# Interface edits in a nanobody against a DUF2116 zinc-ribbon protein

A phenylalanine on a β-strand marked the site addressed on the target, a bacterial DUF2116 family Zn-ribbon domain-containing protein. The site also took in helical leucines and a loop bearing an arginine between two aromatic residues. All structures were computed, and each statement about binding rested on an assessment of those modelled interfaces, not on measurement.

Target sequence: MKGCLECGRELLGRCDKKYCSDGCRNSYNNRVHREEMEESRLINRILNNNRKILKGLIIAGRRSSTLLELSEKGFNFRYSTSFEMKKNRKVVIYCYNYSYIIGSKGIVYVAQKII

Starting nanobody: QVQLQESGGGLVQAGGSLRLSCAASGSGLELVLMGWYRQAPGKEREQVAGIGVLGSTRYADSVKGRFTISRDNDTVYLQMNSLKPEDTAVYYCAALYLTRGRDFSMDDYWGQGTQVTVSS

The two are predicted to dock like this:
């Protein structure tokens, strides 16, 4: 039995019908859009926080940190804007205009990308 | 530890398609990045495509528009369309994982490789 995507009521009519009314269609679409926007805002908050941490290191004149120090500052290693995989199995990870390279023994090298 | 297993390689005529897959196994580790590299006879290993956890992708210029990388959890796929003899190589799956705990680290893991041969 086919039901409305929003309210679950039985659908009558065309076999491709998804909603029982324009009201349910609008409500479903608005809810889905709101959920997508909330996810995007969370991801952006994480990325902006990572950016702030890297910027703080650069402003302080530092060129390195550690996985532990970054983790303690709230850095999220799974979130990045882009990356490059280099020949020597090094990965350069980008957070907007900042980059970091994971080195040996938990050392992390940081830089600001010049555009 | 992480083990990567490639599959889907083989012999195909030019213009054809292949789909490579790579399943990663290993508990307690957090995936950061996955990707594909290739090495043709007499050449250095090169990046083909990579994908991040958030779905960001990167492709070598030589494969843009023909290859598509995708990911489902710790399994990565490479759809290779419009294959050319120049695509002949051993293809390697690679993954970067974060290890939490007393020895906080980030390490790369590699598969054994799968042969792709494109005949003219």
């Amino acid at each position: 039995m086919k039901g409305c995507l929003e309210c679950g009521r039985e659908l009558l009519g065309r076999c491709d019908k998804k909603y029982c009314s324009d009201g349910c269609r609008n409500s479903y679409n608005n809810r889905v859009h709101r959920e997508e926007m909330e996810e995007s805002r969370l991801i952006n908050r994480i990325l902006n926080n990572n950016r702030k941490i890297l910027k703080g290191l650069i402003i302080a004149g530092r060129r390195s940190s550690t996985l532990l120090e970054l983790s303690e500052k709230g850095f999220n290693f799974r979130y990045s804007t882009s990356f490059e995989m280099k020949k020597n199995r090094k990965v350069v990870i980008y957070c907007y205009n900042y980059s970091y390279i994971i080195g040996s023994k938990g050392i992390v090298y940081v830089a600001q990308k010049i555009i | 530890q992480v083990q990567l297993q490639e599959s889907g390689g083989g012999l195909v005529q030019a213009g054809g398609s292949l789909r490579l897959s790579c399943a990663a196994s290993g508990s307690g580790l957090e995936l950061v990045l996955m990707g594909w590299y290739r090495q043709a006879p007499g050449k250095e290993r090169e990046q083909v495509a990579g994908i991040g956890v958030l779905g960001s992708t990167r492709y070598a210029d030589s494969v843009k528009g023909r290859f598509t990388i995708s990911r489902d959890n710790d399994t990565v796929y490479l759809q290779m369309n419009s294959l050319k003899p120049e695509d002949t190589a051993v293809y390697y799956c690679a993954a970067l994982y974060l290890t939490r705990g007393r020895d906080f680290s980030m390490d790369d893991y590699w598969g054994q490789g799968t042969q792709v041969t494109v005949s003219s």

Residues were numbered sequentially along each chain, not by an antibody scheme, and belong to the nanobody unless labelled as the target's. At each step a script edited the reference, the best design up to that point.

## Step 1. L31F/L98Y/D108N

In CDR1, L31 made a backbone hydrogen bond to target R78. In CDR3, L98 lay against target F77 and D108 formed a salt bridge with target R89. Under L31F/L98Y/D108N, predicted affinity hardly moved, and the starting design remained the reference.

The pose shifted and both polar links disappeared, while Y98 reached target F77 and R78, and E30 paired with that arginine. Gains and losses may have cancelled.

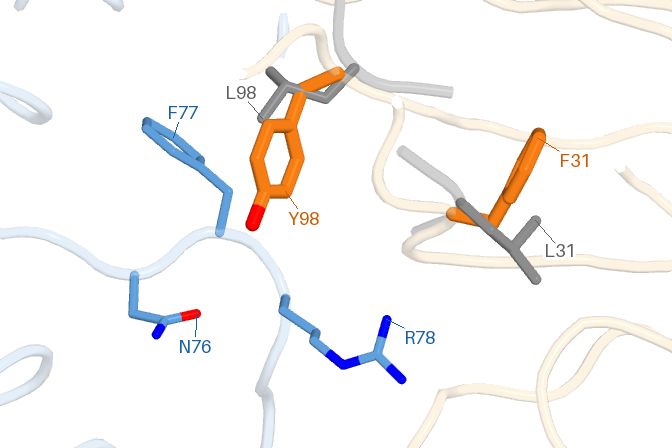
L98Y and L31F near target N76, F77 and R78, with old side chains in gray, new ones in orange and target residues in blue. The close-ups each come from a single predicted structure, whose polar contacts are dashed; the text counts only contacts that most of the models share.

## Step 2. L29A/R58K/F104L

L29 in CDR1 had no stable contact. R58 in CDR2 hydrogen-bonded to the backbone of target F83 and touched target E84, while F104 in CDR3 covered target L67, L68, S71 and F77. L29A/R58K/F104L seemed to enhance predicted affinity greatly, and the variant became the reference.

K58 rested on target F83, L104 retained target L67, and L54 gained target L47. Smaller side chains may have let the surfaces seat better, but no single edit could be credited.

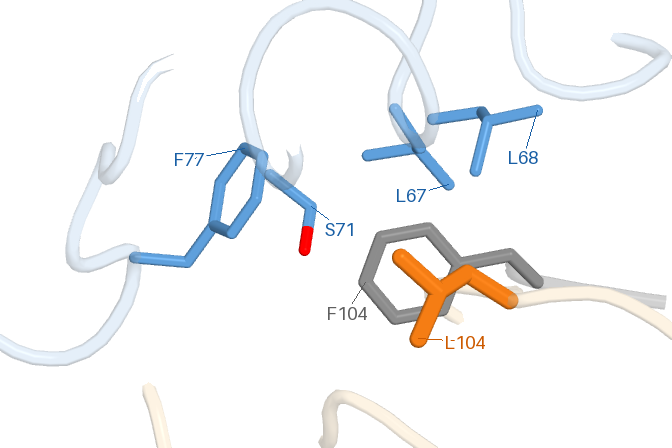
F104L beside target L67, L68, S71 and F77.

## Step 3. L31I/G50Y/Y59D

L31 held its backbone bond to target R78. In CDR2, G50 grazed target F83 and M85, and Y59 had no lasting partner. Relative to the reference, L31I/G50Y/Y59D was predicted to disfavor complex formation and was dropped.

Y50 pressed against target F83 and M85, and framework Q47 bonded to the backbone of target K86. These gains were perhaps outweighed by losing the hydrogen bond at position 31 and the contact of L33 with target I93.

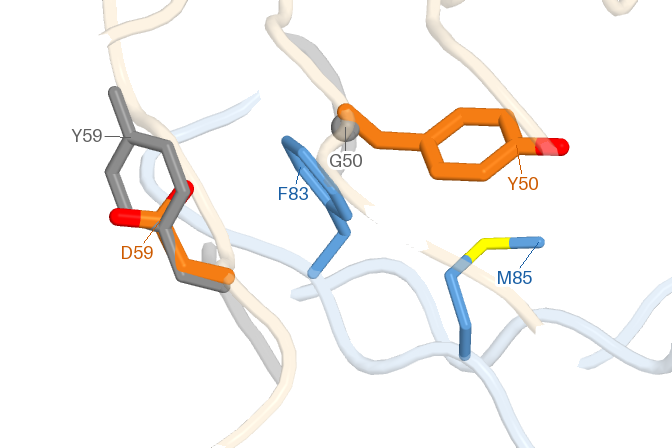
G50Y and Y59D with target F83 and M85.

## Step 4. L104A

L104 leaned on target L67, in a helix. The predicted consequence of L104A was greatly weakened binding, so leucine stayed.

Alanine only skimmed target L67 and G106. Its methyl group was probably too short to bury this nonpolar patch.

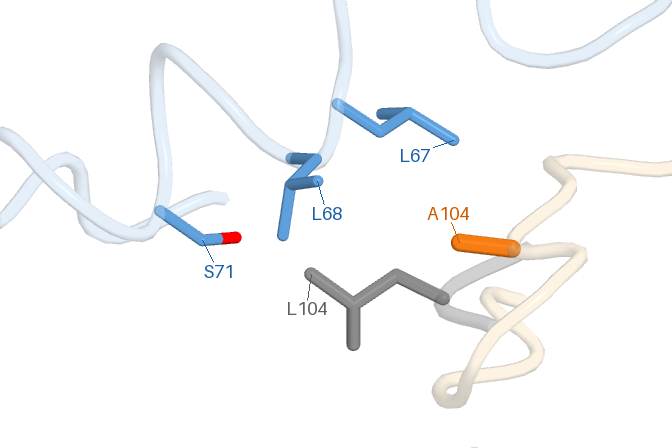
L104A facing target L67, L68 and S71.

## Step 5. G50R/L96F/M106R

G50 lay at the margin of target F83 and M85. In CDR3, L96 brushed target I93, and M106 nestled among target L67, F77 and I102. The G50R/L96F/M106R variant was computed to be a far worse binder than the reference and was discarded.

No reliable pose emerged, so new contacts could not be read. Placing a charge in the hydrophobic surroundings of position 106 was one plausible cause.

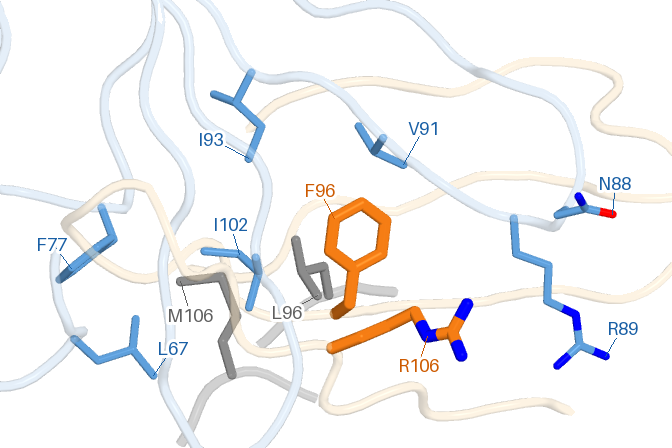
M106R and L96F laid onto the earlier pose, near target L67, F77, V91, I93 and I102.

## Step 6. L31Q/G50Q/V53Q

The L31 backbone and V53 of CDR2 both engaged target R78, while G50 lightly met target F83 and M85. Under L31Q/G50Q/V53Q, predicted affinity moved sharply downward, and the reference stood.

The complex could not be modelled with confidence. The glutamines may have brought polar groups into places with too little room or no hydrogen-bond partner.

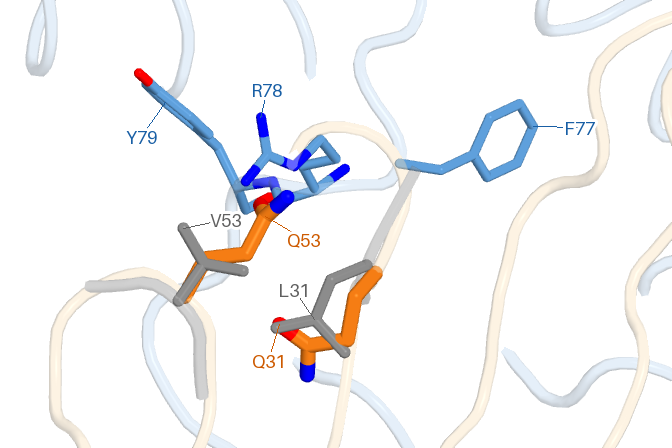
V53Q and L31Q superposed on the earlier pose, with target F77, R78 and Y79.

## Step 7. I51W

I51 in CDR2 made only glancing contact with target F83. I51W seemed to diminish predicted affinity severely and was not kept.

Tryptophan engaged target F83 no further. L54 lost target L47, although E44 and L96 gained target K87 and V91, respectively. These changes hardly explained so large a drop; the bulky ring may have disturbed CDR2 itself.

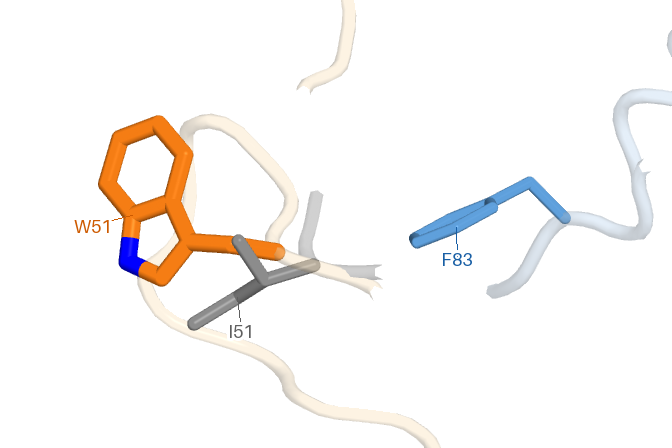
I51W near target F83.

## Step 8. G52L

G52 in CDR2 scarcely reached target F83. Relative to the reference, G52L was predicted to favor complex formation, and it was carried forward.

Leucine lay across target S80, S82 and F83, and V53 gained target Y79. Filling vacant space beside the strand apparently outweighed two costs: L33 lost target I93, and framework R71 came near the like charge of target R78.

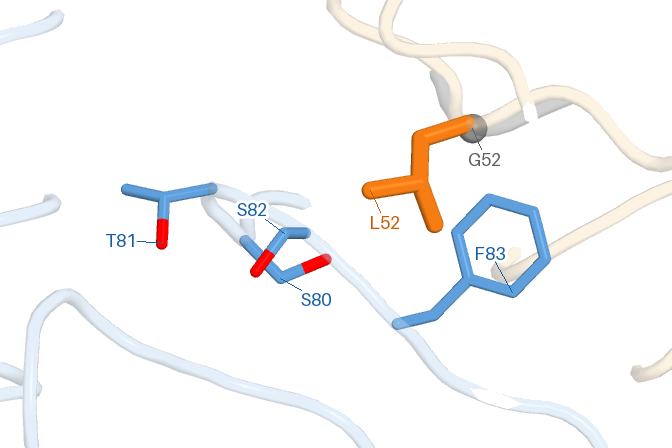
G52L alongside target S80, T81, S82 and F83.

## Step 9. S105T

S105 in CDR3 sat at the fringe of target L67. The modelled consequence of S105T was essentially preserved binding, and the reference was unchanged.

Threonine was equally peripheral, so its extra methyl group probably buried little.

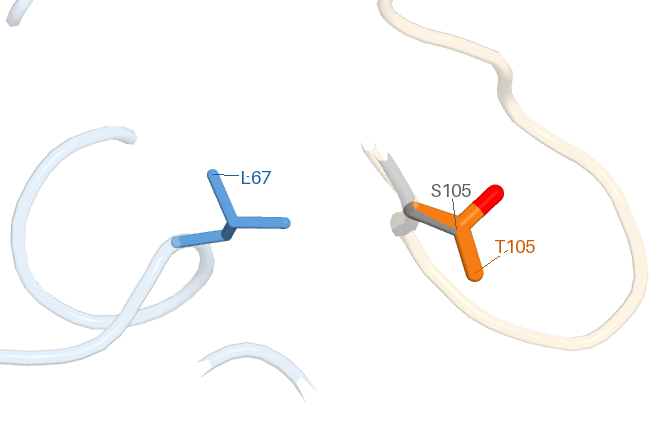
S105T near target L67.

## Step 10. L33P/R100M/S105E

L33 in CDR1 contacted target F83 and V91. In CDR3, R100 and S105 grazed target S71 and L67, respectively. The L33P/R100M/S105E variant was predicted to be a much poorer binder than the reference and was set aside.

Its placement on the target was uncertain. Proline could have removed hydrophobic contact and distorted the backbone, although its effect was not isolated.

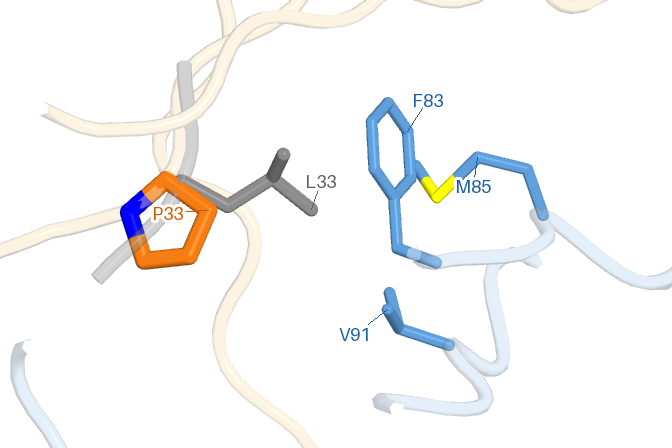
L33P laid onto the earlier pose, beside target F83, M85 and V91.

## Step 11. G50Y/I51L/L54Y

Within CDR2, G50 and I51 brushed target F83, while L54 fitted against target I43, L47 and Y79. Under G50Y/I51L/L54Y, computed affinity fell steeply, and the edits were rejected.

In a shifted pose, Y54 kept target Y79 and hydrogen-bonded to target R78 but left target I43 and L47. Y50 met target F83, while Q47 lost target M85 and L52 lost target S80. The larger rings may have displaced the loop from its hydrophobic seat.

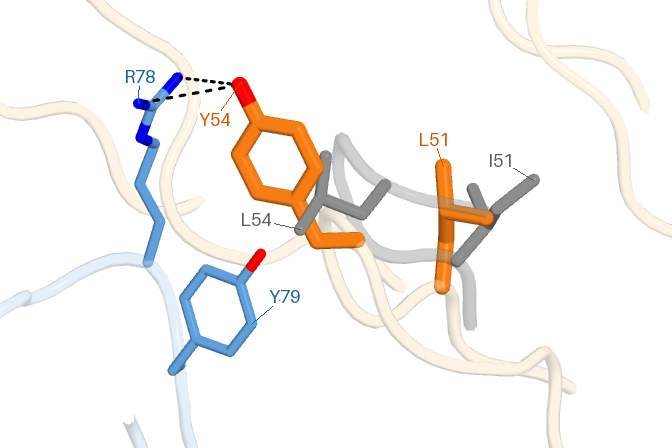
L54Y and I51L with target R78 and Y79, the old binder laid onto the new pose.

## Step 12. L31V

By this stage L31 made only marginal contact with target R78. L31V seemed to leave predicted affinity about intact, and the reference kept leucine.

Valine touched that arginine just as lightly, suggesting that neither side chain contributed much.

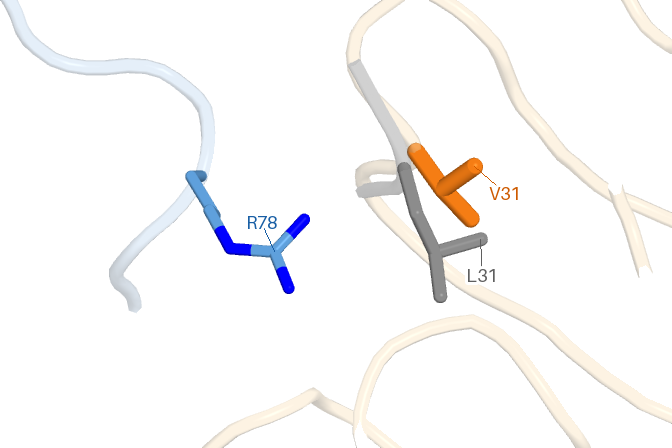
L31V beside target R78.

## Step 13. L52I

L52 spanned target S80, S82 and F83. Relative to the reference, L52I left modelled complex formation largely unaffected and was not adopted.

Isoleucine covered target T81, S82 and F83, while L33 lost target V91. Either isomer appeared able to fill the space along the strand.

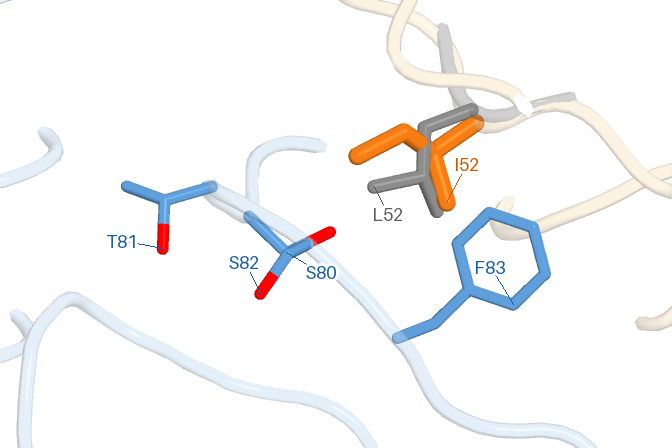
L52I against target S80, T81, S82 and F83.

## Step 14. L33R/L54Q/S56G

L33 rested on target F83 and V91, and L54 on target I43, L47 and Y79. S56 in CDR2 skimmed target T81, S82 and F83. The expected consequence of L33R/L54Q/S56G was much weaker binding, and the reference was retained.

No dependable pose was obtained. Charged or polar replacements for the leucines probably suited their nonpolar patches poorly, and glycine may have loosened the loop.

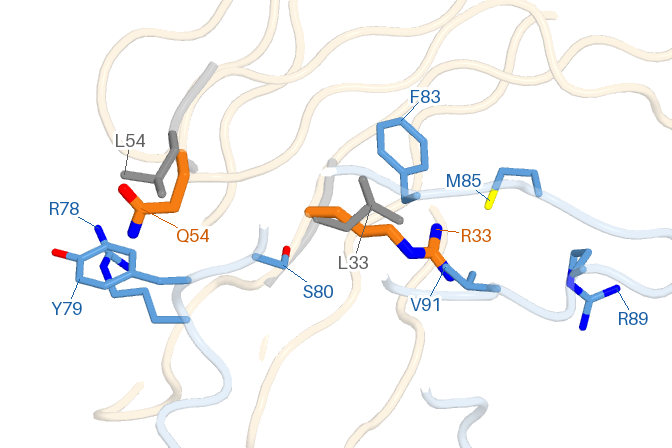
L54Q and L33R placed on the earlier pose, with target R78, Y79, F83, M85 and V91.

## Step 15. L52G/T57S/R102P

L52 covered target S80, S82 and F83, T57 in CDR2 grazed target F83, and R102 in CDR3 had no persistent contact. The L52G/T57S/R102P variant was modelled as a far worse binder than the reference and was abandoned.

Glycine gave up the strand packing and V53 lost target Y79, although L31 regained its backbone bond to target R78. Reversing step 8 probably explained part of the loss, and proline may have added strain in CDR3.

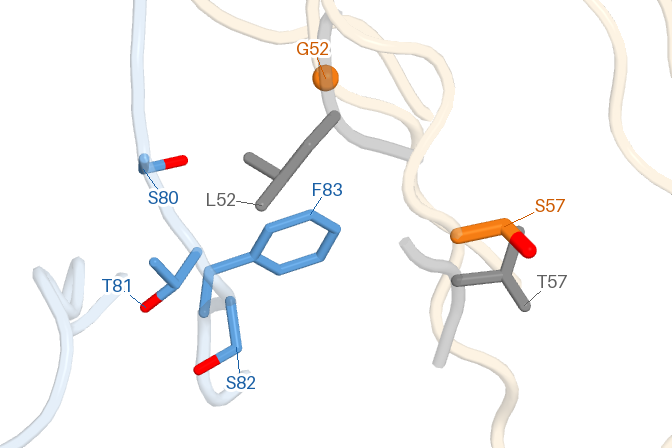
L52G and T57S near target S80, T81, S82 and F83.

## Step 16. G50F/T57Y/D108Q

G50 and T57 bordered target F83, and D108 now only brushed target R89. Under G50F/T57Y/D108Q, predicted affinity dropped a long way, leaving the reference in place.

The pose was too uncertain to supply an explanation. Crowding by the added aromatic rings near target F83 was a possibility.

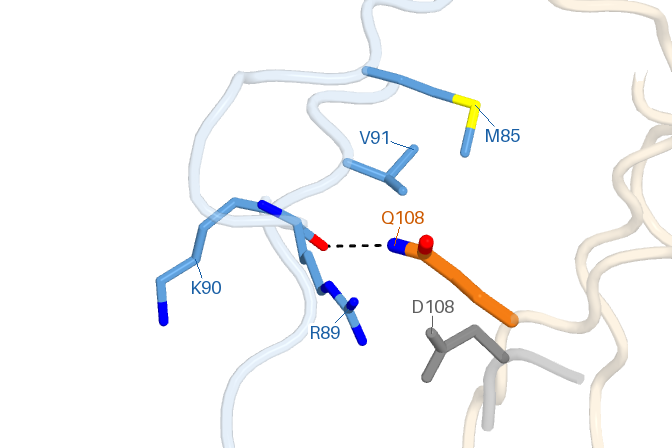
D108Q with target M85, R89, K90 and V91.

## Step 17. E30I/L31N/T57S

E30 in CDR1 lacked a stable partner, while L31 and T57 lightly touched target R78 and F83, respectively. E30I/L31N/T57S seemed to enhance predicted affinity, and the variant became the reference.

I30 settled against target F77 and R78, whereas N31 and S57 stayed peripheral. Framework D74 gained a salt bridge to target R78, and L104 reached target L68. The new packing at position 30 offered a plausible reason, though that edit was not tested alone.

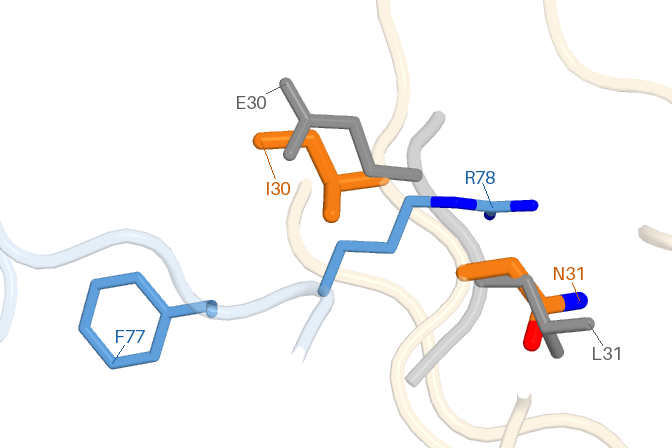
E30I and L31N beside target F77 and R78.

## Step 18. I30D/L52G/S105T

I30 lay on target F77 and R78, L52 on target S80, S82 and F83, and S105 at the edge of target L67. Relative to the reference, I30D/L52G/S105T was predicted to disfavor complex formation and was not retained.

D30 kept target R78 but lost target F77, and G52 scarcely reached the strand. The D74 salt bridge disappeared, though N31 gained a backbone bond to target R78. Because S105T alone had been neutral, lost packing at positions 30 and 52 was the likelier cause.

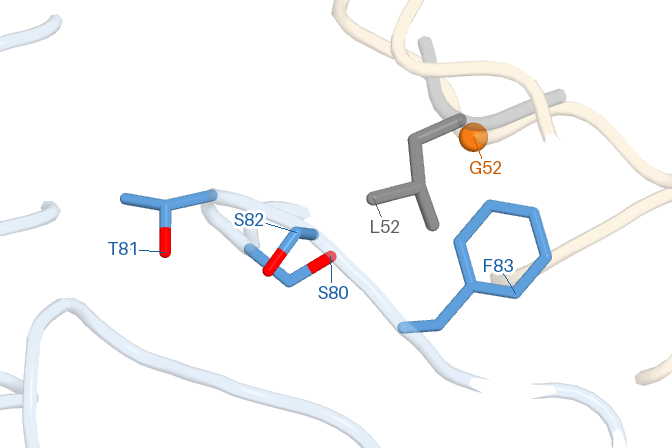
L52G facing target S80, T81, S82 and F83.

## Final design and preferences of the target

The best design came from step 17. It carried L29A/E30I/L31N/G52L/T57S/R58K/F104L and was predicted to bind far better than the start.

Final nanobody: QVQLQESGGGLVQAGGSLRLSCAASGSGAINVLMGWYRQAPGKEREQVAGILVLGSSKYADSVKGRFTISRDNDTVYLQMNSLKPEDTAVYYCAALYLTRGRDLSMDDYWGQGTQVTVSS

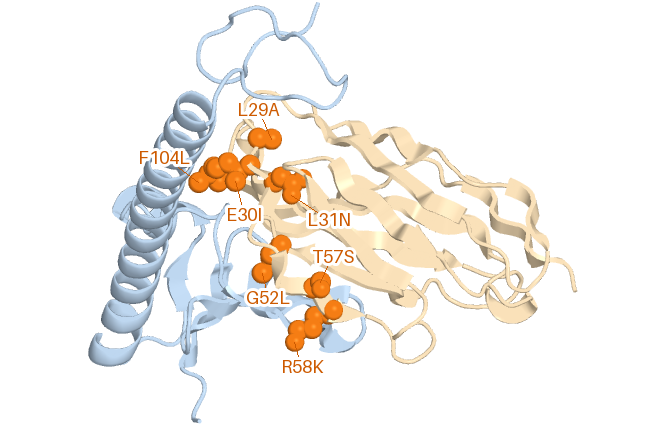
The whole final complex, with the target in pale blue, the binder in pale orange and side chains that differ from the start as orange spheres.

The predictions favored medium-sized aliphatic side chains on the target's nonpolar surfaces. Single edits gave the firmest evidence: leucine or isoleucine suited position 52 against the strand bearing target F83, and leucine far outperformed alanine at position 104 against target L67.

Other preferences were inferred from contacts and combined edits. L33 covered target F83 and V91, L54 met target I43, L47 and Y79, and L98 and M106 shared target L67 and F77. I30 and V53 lay along the loop holding target R78, whose charge paired with D74. In the framework, Q47 met target M85, and Y37 and W110 met target R89. Positions 31 and 105 tolerated conservative edits.

The predictions disfavored glycine at position 52, alanine at 104 and tryptophan at 51. They also went against every variant that enlarged G50, replaced L33 or L54, or put a charge at 106, although those edits always came with others. Overall, they favored preserving snug hydrophobic packing and avoiding extra aromatic bulk in CDR2, even where a variant offered a new hydrogen bond in exchange.